# A nanobody against a Sporolactobacillaceae kinase, mutation by mutation

We start with a nanobody that rests against a helical surface of its target, a kinase from Sporolactobacillaceae.

The target, possibly one domain of the protein: MKAELKPDALVKVRSKTGEYIARLVEFRNEQSAVVETLAVLKHPTQGDLHQPNETDVPLFHERRAHAFHEKVLVNISAMSLFEGEVPDYELSLKNALIEKMKPLEERDDLWAKKSYEHLNTLYKEYFK

The starting nanobody: DVQLVESGGGLVQPGGSLRLSCAASESISRIRLMAWYRQGPGEQRELVAVITDFGLIVYADSVKGRFTISRDNAKNMVYLLMSNLRPEDTAVYYCNRLSRGPWGQGTQVTVSS

Predicted structure:
Amino acid sequence: MKAELKPDALVKVRSKTGEYIARLVEFRNEQSAVVETLAVLKHPTQGDLHQPNETDVPLFHERRAHAFHEKVLVNISAMSLFEGEVPDYELSLKNALIEKMKPLEERDDLWAKKSYEHLNTLYKEYFK
Amino acid sequence: DVQLVESGGGLVQPGGSLRLSCAASESISRIRLMAWYRQGPGEQRELVAVITDFGLIVYADSVKGRFTISRDNAKNMVYLLMSNLRPEDTAVYYCNRLSRGPWGQGTQVTVSS
């Protein structure tokens, strides 16, 4: 049987350039739902996504992944049913960090260097 | 251009242990991601383990709990400690960074009775 999009369902959710596996907690209205974060599939992109050519410091944003069990309001349009095993949160976060760092290692530009440094800082904050 | 030379392979019985070494021609303290790969007979090269310059480590599922990657920046070395070896671990093992670079010759690990 296929799962339905309802409370307690597992969902894949995009949120602020990150991607997560989460548990659907409740629908807030026709457009939004509260989800509880269970794993990180893609770590958020660092820096200013609105102006990618700008390298000046004030707009280079650090973006954290949602924490384990963090409840977040998301658009229903940004979620889909997830079928599969939910990975361990900490392992998923480590894997997501590595995957975000891989393409940055191949680049020499200032944006890539700043992005990598922010991911390094986040790692240290996540795993103190 | 960092040159990486793998060593420490050999023939070992199932359940045995080996430590692979990767010697770098220059300082690895500025190399952000170091990795071990392996390629079995007739297989594609696969990632085994990754270690970053700040200590984040990730393993392939097939080796987790049995293999340990480490790096010693002072000695310009990366290591792979392999324990509880299985015939399926038989492969040529390569050390590399996650950038585009030439592969070394690798070091052969053979797990057989």
């Amino acid at each position: 049987m296929k799962a339905e999009l309802k409370p307690d369902a597992l969902v894949k959710v995009r949120s602020k350039t990150g991607e997560y596996i989460a548990r659907l907690v409740e629908f807030r209205n026709e457009q939004s739902a509260v989800v509880e974060t269970l794993a990180v599939l893609k770590h958020p992109t660092q820096g200013d996504l609105h102006q990618p050519n700008e390298t000046d410091v004030p707009l280079f944003h650090e973006r954290r992944a949602h924490a384990f069990h963090e409840k977040v309001l998301v658009n229903i349009s940004a979620m889909s049913l997830f079928e599969g095993e939910v990975p361990d949160y900490e392992l998923s976060l480590k894997n997501a960090l590595i995957e975000k760092m891989k393409p940055l290692e191949e680049r020499d530009d200032l944006w890539a260097k700043k992005s990598y440094e922010h991911l390094n800082t986040l790692y240290k904050e996540y795993f103190k | 251009d960092v040159q990486l030379v793998e060593s420490g392979g050999g023939l070992v019985q199932p359940g045995g242990s080996l430590r692979l070494s990767c010697a770098a021609s220059e300082s690895i303290s500025r190399i952000r991601l170091m990795a071990w790969y392996r390629q079995g007979p007739g297989e594609q090269r696969e990632l085994v383990a990754v270690i970053t310059d700040f200590g984040l480590i990730v393993y392939a599922d097939s080796v987790k709990g049995r293999f340990t990657i480490s790096r010693d920046n002072a000695k310009n070395m990366v290591y792979l400690l392999m324990s509880n070896l299985r015939p399926e671990d038989t492969a040529v093992y390569y050390c590399n960074r996650l950038s585009r670079g030439p592969w070394g010759q690798g070091t052969q690990v053979t797990v057989s009775s």

Numbering runs sequentially along each chain and follows no antibody scheme. The binder's CDR1 lies against target Met101, Glu105 and Tyr116, its CDR2 spans the surface from target Lys94 to Tyr123, and its CDR3 touches target Lys102. Every structure and every effect on binding here is computed rather than measured. We compare each candidate with the parent, the best design so far.

## Leu56Trp

We first put tryptophan in place of CDR2's Leu56, which nestles among target Lys94, Leu97, Ile98 and Tyr123. The modelled interface deteriorates sharply. The nanobody can no longer be placed reliably, perhaps because the indole is too large for this mostly hydrophobic site.

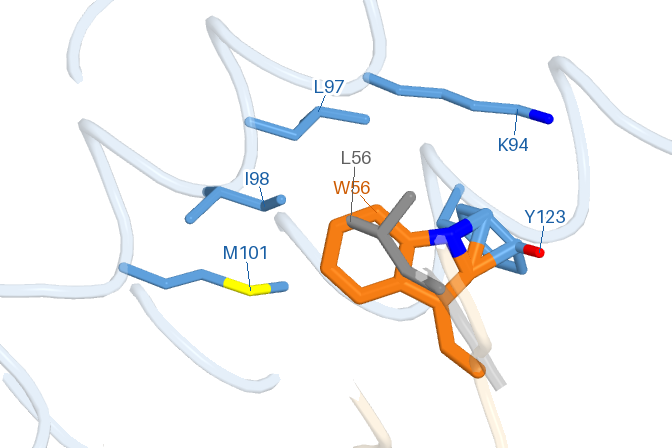
Leu56Trp, with the old side chain gray, the new one orange, and target Lys94, Leu97, Ile98, Met101 and Tyr123 blue. Here and below, any dashes link polar atoms that lie close in one sampled model; the text counts only contacts that most of the models share.

## Leu98Asp

In CDR3, Leu98 leans on target Lys102, and this candidate makes it aspartate. The mutation is predicted to be severely damaging. No dependable pose emerges, which suggests that an opposite charge cannot replace nonpolar contact with the lysine's carbon chain.

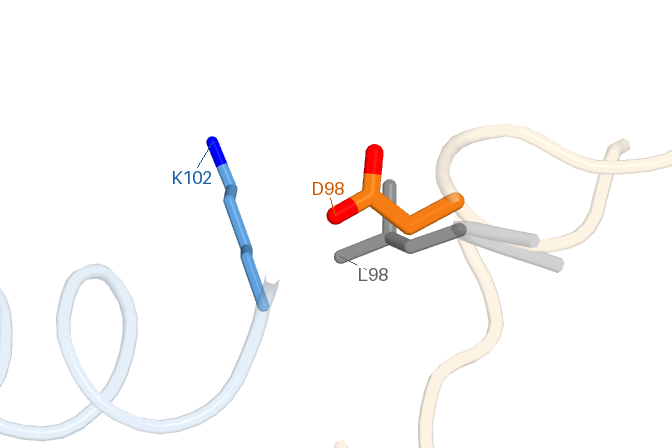
Leu98Asp beside target Lys102.

## Ile31Phe

Next, phenylalanine replaces Ile31, a CDR1 residue with no lasting target contact. The modelled interface is essentially unchanged, and the parent stays. The ring only grazes target Glu105, probably too lightly to matter.

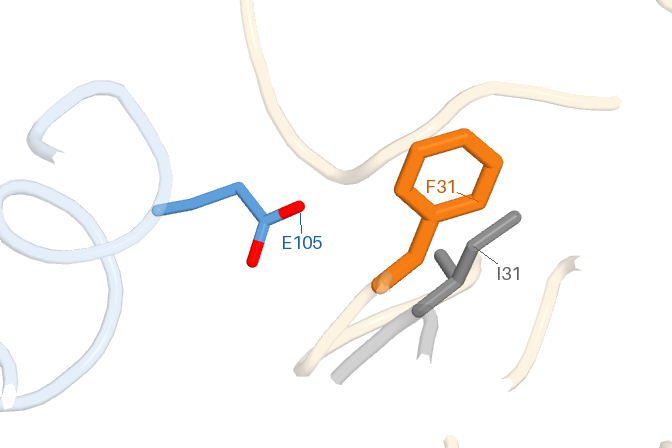
Ile31Phe near target Glu105.

## Ser99Arg

CDR3's Ser99, also without a regular partner, becomes arginine. This is predicted to be tolerated, but is not kept. The arginine reaches target Lys102 and Glu106, so added contact need not bring a gain.

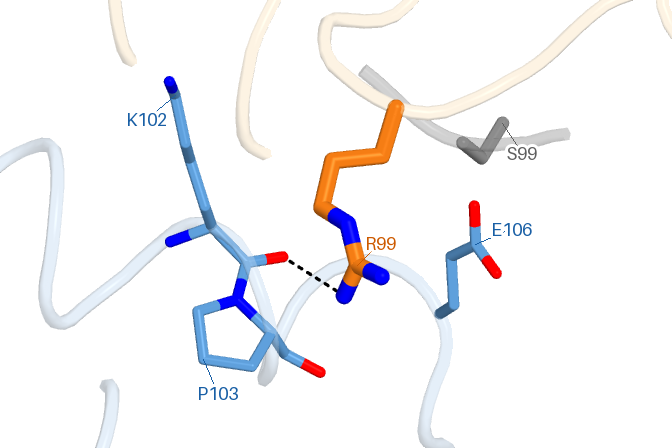
Ser99Arg with target Lys102, Pro103 and Glu106.

## Val58Thr

Val58 in CDR2 touches target Lys94. With threonine there, the modelled interface holds level, and we keep the parent. Threonine retains that contact and adds target Asn95; its valine-like shape likely preserves the fit.

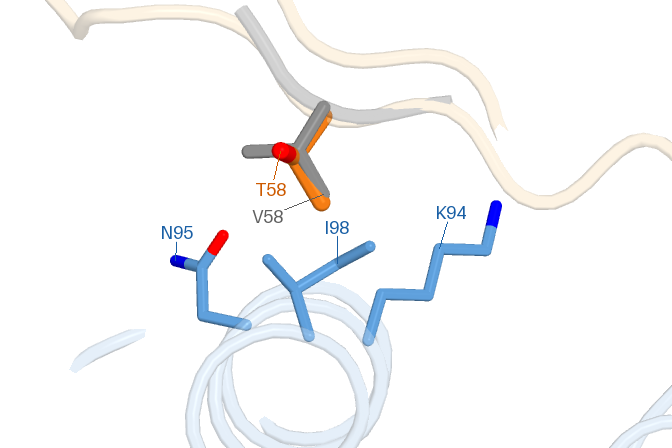
Val58Thr with target Lys94, Asn95 and Ile98.

## Leu56Arg

Now arginine replaces the binder's Leu56, between target Lys94, Leu97, Ile98 and Tyr123. The change is predicted to be highly damaging. The pose becomes uncertain, and a plausible reading is that a long, charged side chain suits this leucine-sized site no better than tryptophan does.

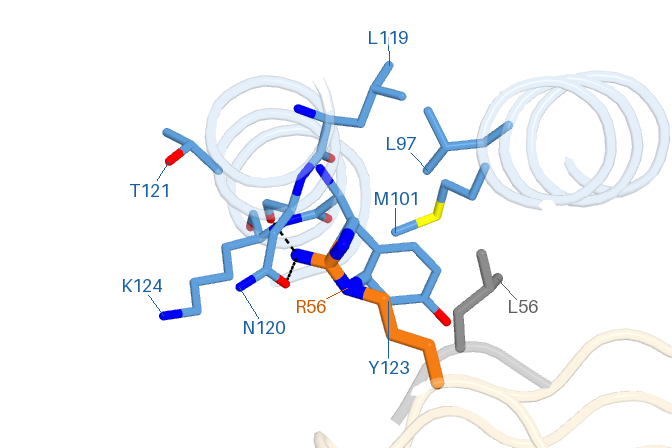
Leu56Arg amid target residues including Leu97, Met101, Asn120 and Tyr123.

## Arg100Gly

Arg100 in CDR3 makes no consistent contact with the target, and glycine removes its side chain. The modelled interface improves, making this candidate the parent.

Glycine has no steady partner either, but its neighbour Ser99 now hydrogen-bonds to target Glu105 and rests against Glu106. The benefit seems indirect: a more flexible backbone may let the loop settle against the helix.

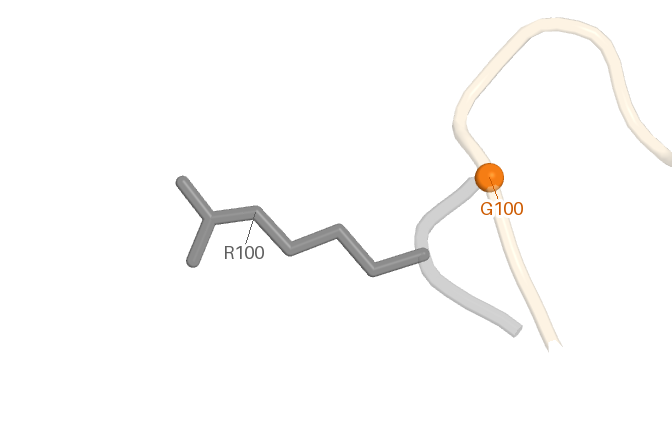
Arg100Gly, with the old binder laid onto the new pose and no target residue near enough to draw.

## Val58Trp

On this new parent, tryptophan replaces Val58, which lies against target Lys94. The modelled interface deteriorates badly, leaving no trustworthy pose. Since threonine is tolerated here, bulk is the likely problem.

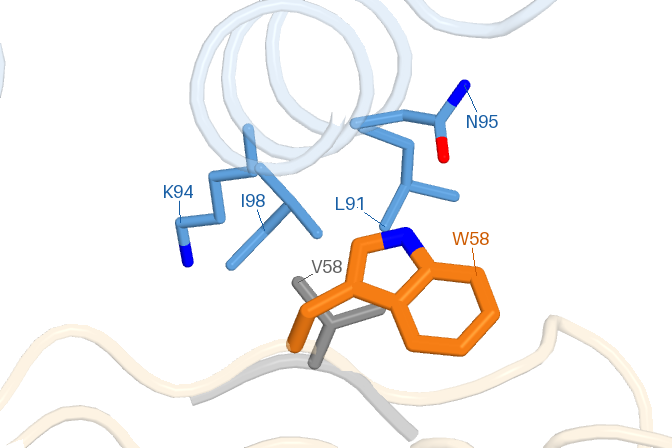
Val58Trp with target Leu91, Lys94, Asn95 and Ile98.

## Leu33Phe

CDR1's Leu33 now touches target Met101, Glu105 and Tyr116, with a backbone hydrogen bond to Glu105. Changing it to phenylalanine is predicted to be strongly damaging.

The ring keeps those neighbours and adds target Ile98 and Lys102. However, binder residues 32 and 33 both lose their backbone bonds to Glu105, which bonds to the CDR3 backbone instead. The larger ring may push CDR1 out of register.

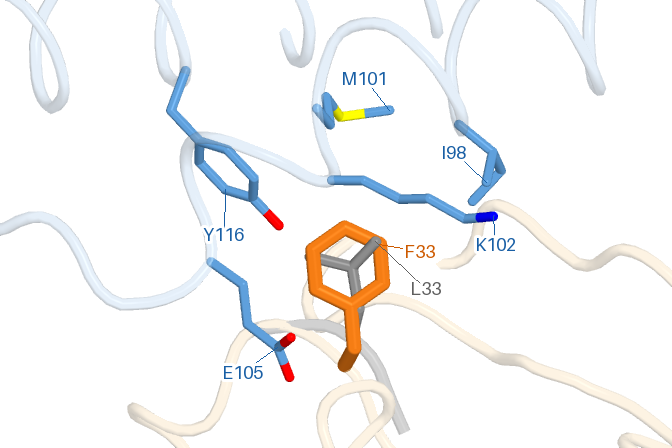
Leu33Phe among target Ile98, Met101, Lys102, Glu105 and Tyr116.

## Arg32Ile

The binder's Arg32 lies against target Tyr116 and bonds through its backbone to Glu105. When it becomes isoleucine, the modelled interface deteriorates greatly. Both interactions survive, and neighbouring Leu33 merely trades target Tyr116 for Lys102, so the contacts do not explain so large a loss.

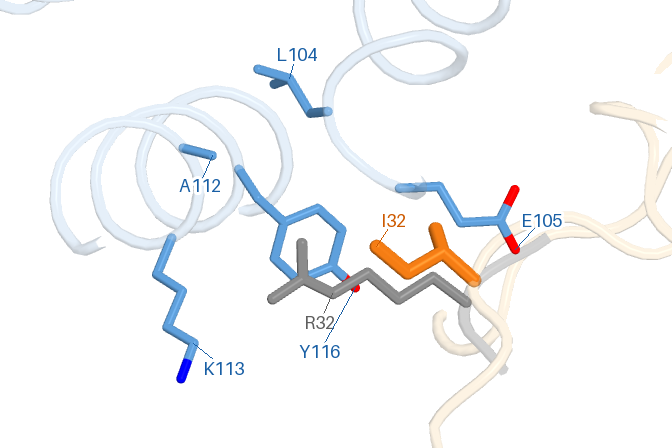
Arg32Ile with target Leu104, Glu105, Ala112, Lys113 and Tyr116.

## Leu98Asn

We return to the binder's Leu98, against target Lys102, with asparagine. This is predicted to be damaging. The lysine contact remains and binder Arg97 gains a salt bridge to target Glu105, but hydrogen bonds from binder Leu33 and Ser99 to Glu105, and from Gly55 to target Tyr123, disappear. Together with the aspartate result, this suggests a preference for a nonpolar side chain.

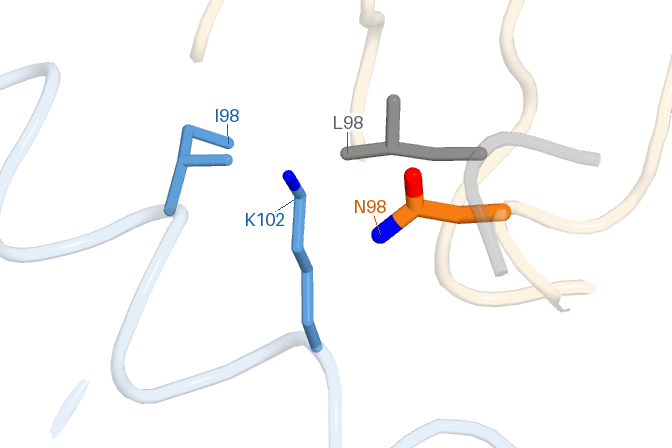
Leu98Asn beside target Ile98 and Lys102.

## Asp53Asn

Asp53 in CDR2 sits against target Tyr116 and hydrogen-bonds to it. Asparagine offers a similar shape without the charge, and the modelled interface deteriorates. The tyrosine bond persists, but binder Arg32 and Leu33 lose their backbone bonds to target Glu105. The carboxylate may help position CDR1.

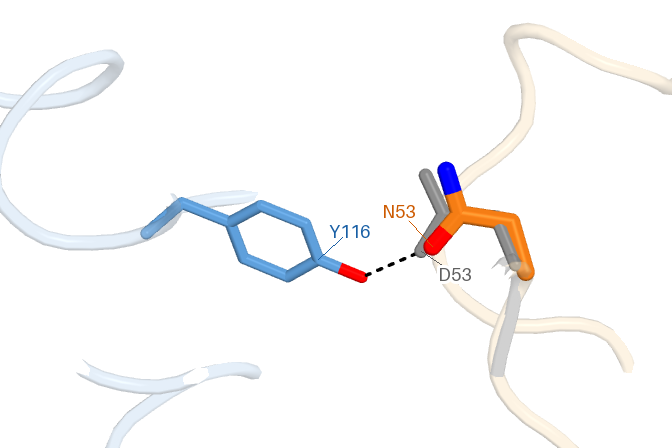
Asp53Asn beside target Tyr116.

## Asp53Gly

Glycine at the same position removes the side chain that bonds to target Tyr116. This mutation is predicted to be very damaging. No convincing pose remains, possibly because charge and hydrogen bond are now both missing.

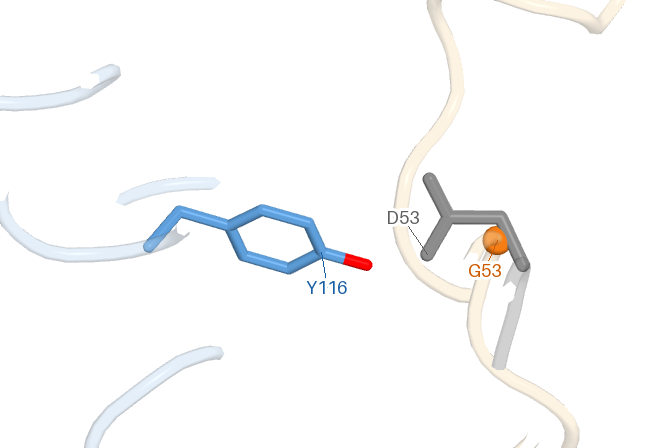
Asp53Gly with target Tyr116.

## Phe54Glu

CDR2's Phe54 contacts target Met101, Tyr116, Asn120 and Tyr123, and here it becomes glutamate. The exchange is predicted to be advantageous, and it joins Arg100Gly in the parent.

Glutamate gives up Met101 and Tyr116, keeps Asn120 and Tyr123, and forms a salt bridge with target Lys124. Binder Leu56 adds a backbone hydrogen bond to Tyr123, while Leu33 and Val58 reach target Lys102 and Ile98, respectively. Pairing the charges apparently outweighs the lost aromatic packing and may seat the loop more closely.

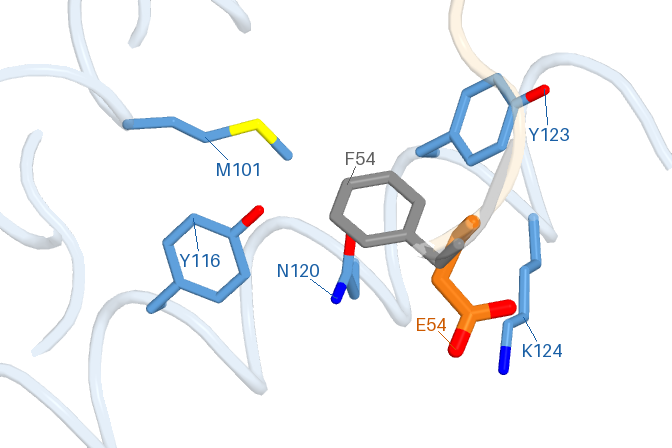
Phe54Glu with target Met101, Tyr116, Asn120, Tyr123 and Lys124.

## Leu33Phe alongside Glu54

In this parent, Leu33 touches target Met101, Lys102 and Glu105, and still bonds to Glu105 through its backbone. With phenylalanine in its place, the modelled interface deteriorates steeply. This time no reliable pose appears, again suggesting too little room for the ring.

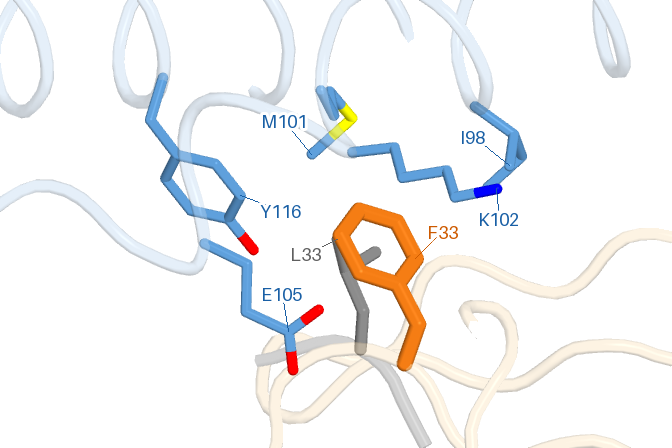
Leu33Phe with target Ile98, Met101, Lys102, Glu105 and Tyr116.

## Leu33Ile

Isoleucine replaces the same leucine, moving the side chain's branch point beside target Met101, Lys102 and Glu105. It is predicted to be tolerated, and the parent stays. Isoleucine swaps Lys102 for target Tyr116 and keeps the other contacts, including the backbone bond. Size seems to matter more here than branching.

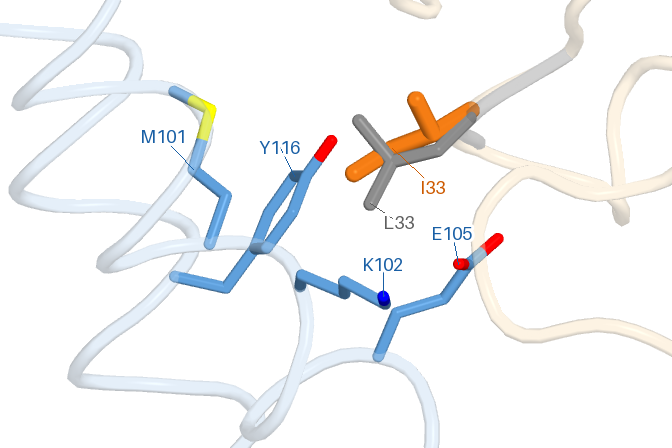
Leu33Ile with target Met101, Lys102, Glu105 and Tyr116.

## Phe54Glu and Arg100Gly together

The best design carries Phe54Glu and Arg100Gly. Its modelled interface improves greatly on the start and is predicted with confidence.

Its sequence: DVQLVESGGGLVQPGGSLRLSCAASESISRIRLMAWYRQGPGEQRELVAVITDEGLIVYADSVKGRFTISRDNAKNMVYLLMSNLRPEDTAVYYCNRLSGGPWGQGTQVTVSS

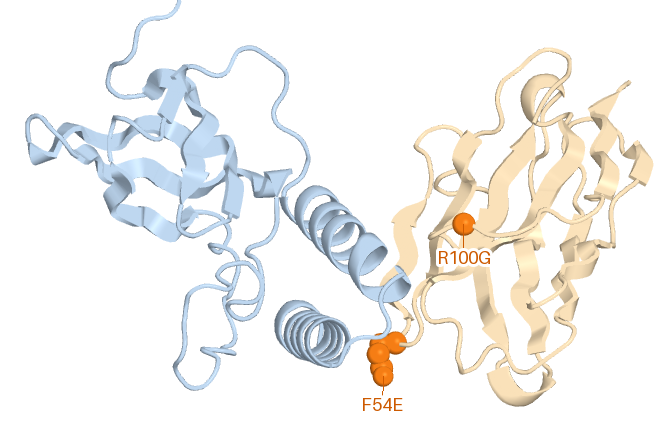
The whole final complex, with the target pale blue, the binder pale orange, and the Phe54Glu and Arg100Gly changes as orange spheres.

So what does this target want? The predictions favor medium-sized aliphatic side chains along the helix running from target Lys94 to Lys102: leucine at binder positions 56 and 98, and leucine or isoleucine at 33, with a compact valine or threonine at 58.

Around these, they favor specific polar contacts. Binder Asp53 hydrogen-bonds to target Tyr116 and Asn120, Glu54 pairs with target Lys124, and Arg32 forms a salt bridge with target Glu117 in the final model. The CDR1 backbone holds target Glu105 and the CDR2 backbone holds target Tyr123, while glycine at 100 appears to help binder Ser99 reach Glu105.

The predictions argue against large rings at binder positions 33, 56 and 58, arginine at 56, aspartate or asparagine at 98, isoleucine at 32, and giving up the carboxylate at 53.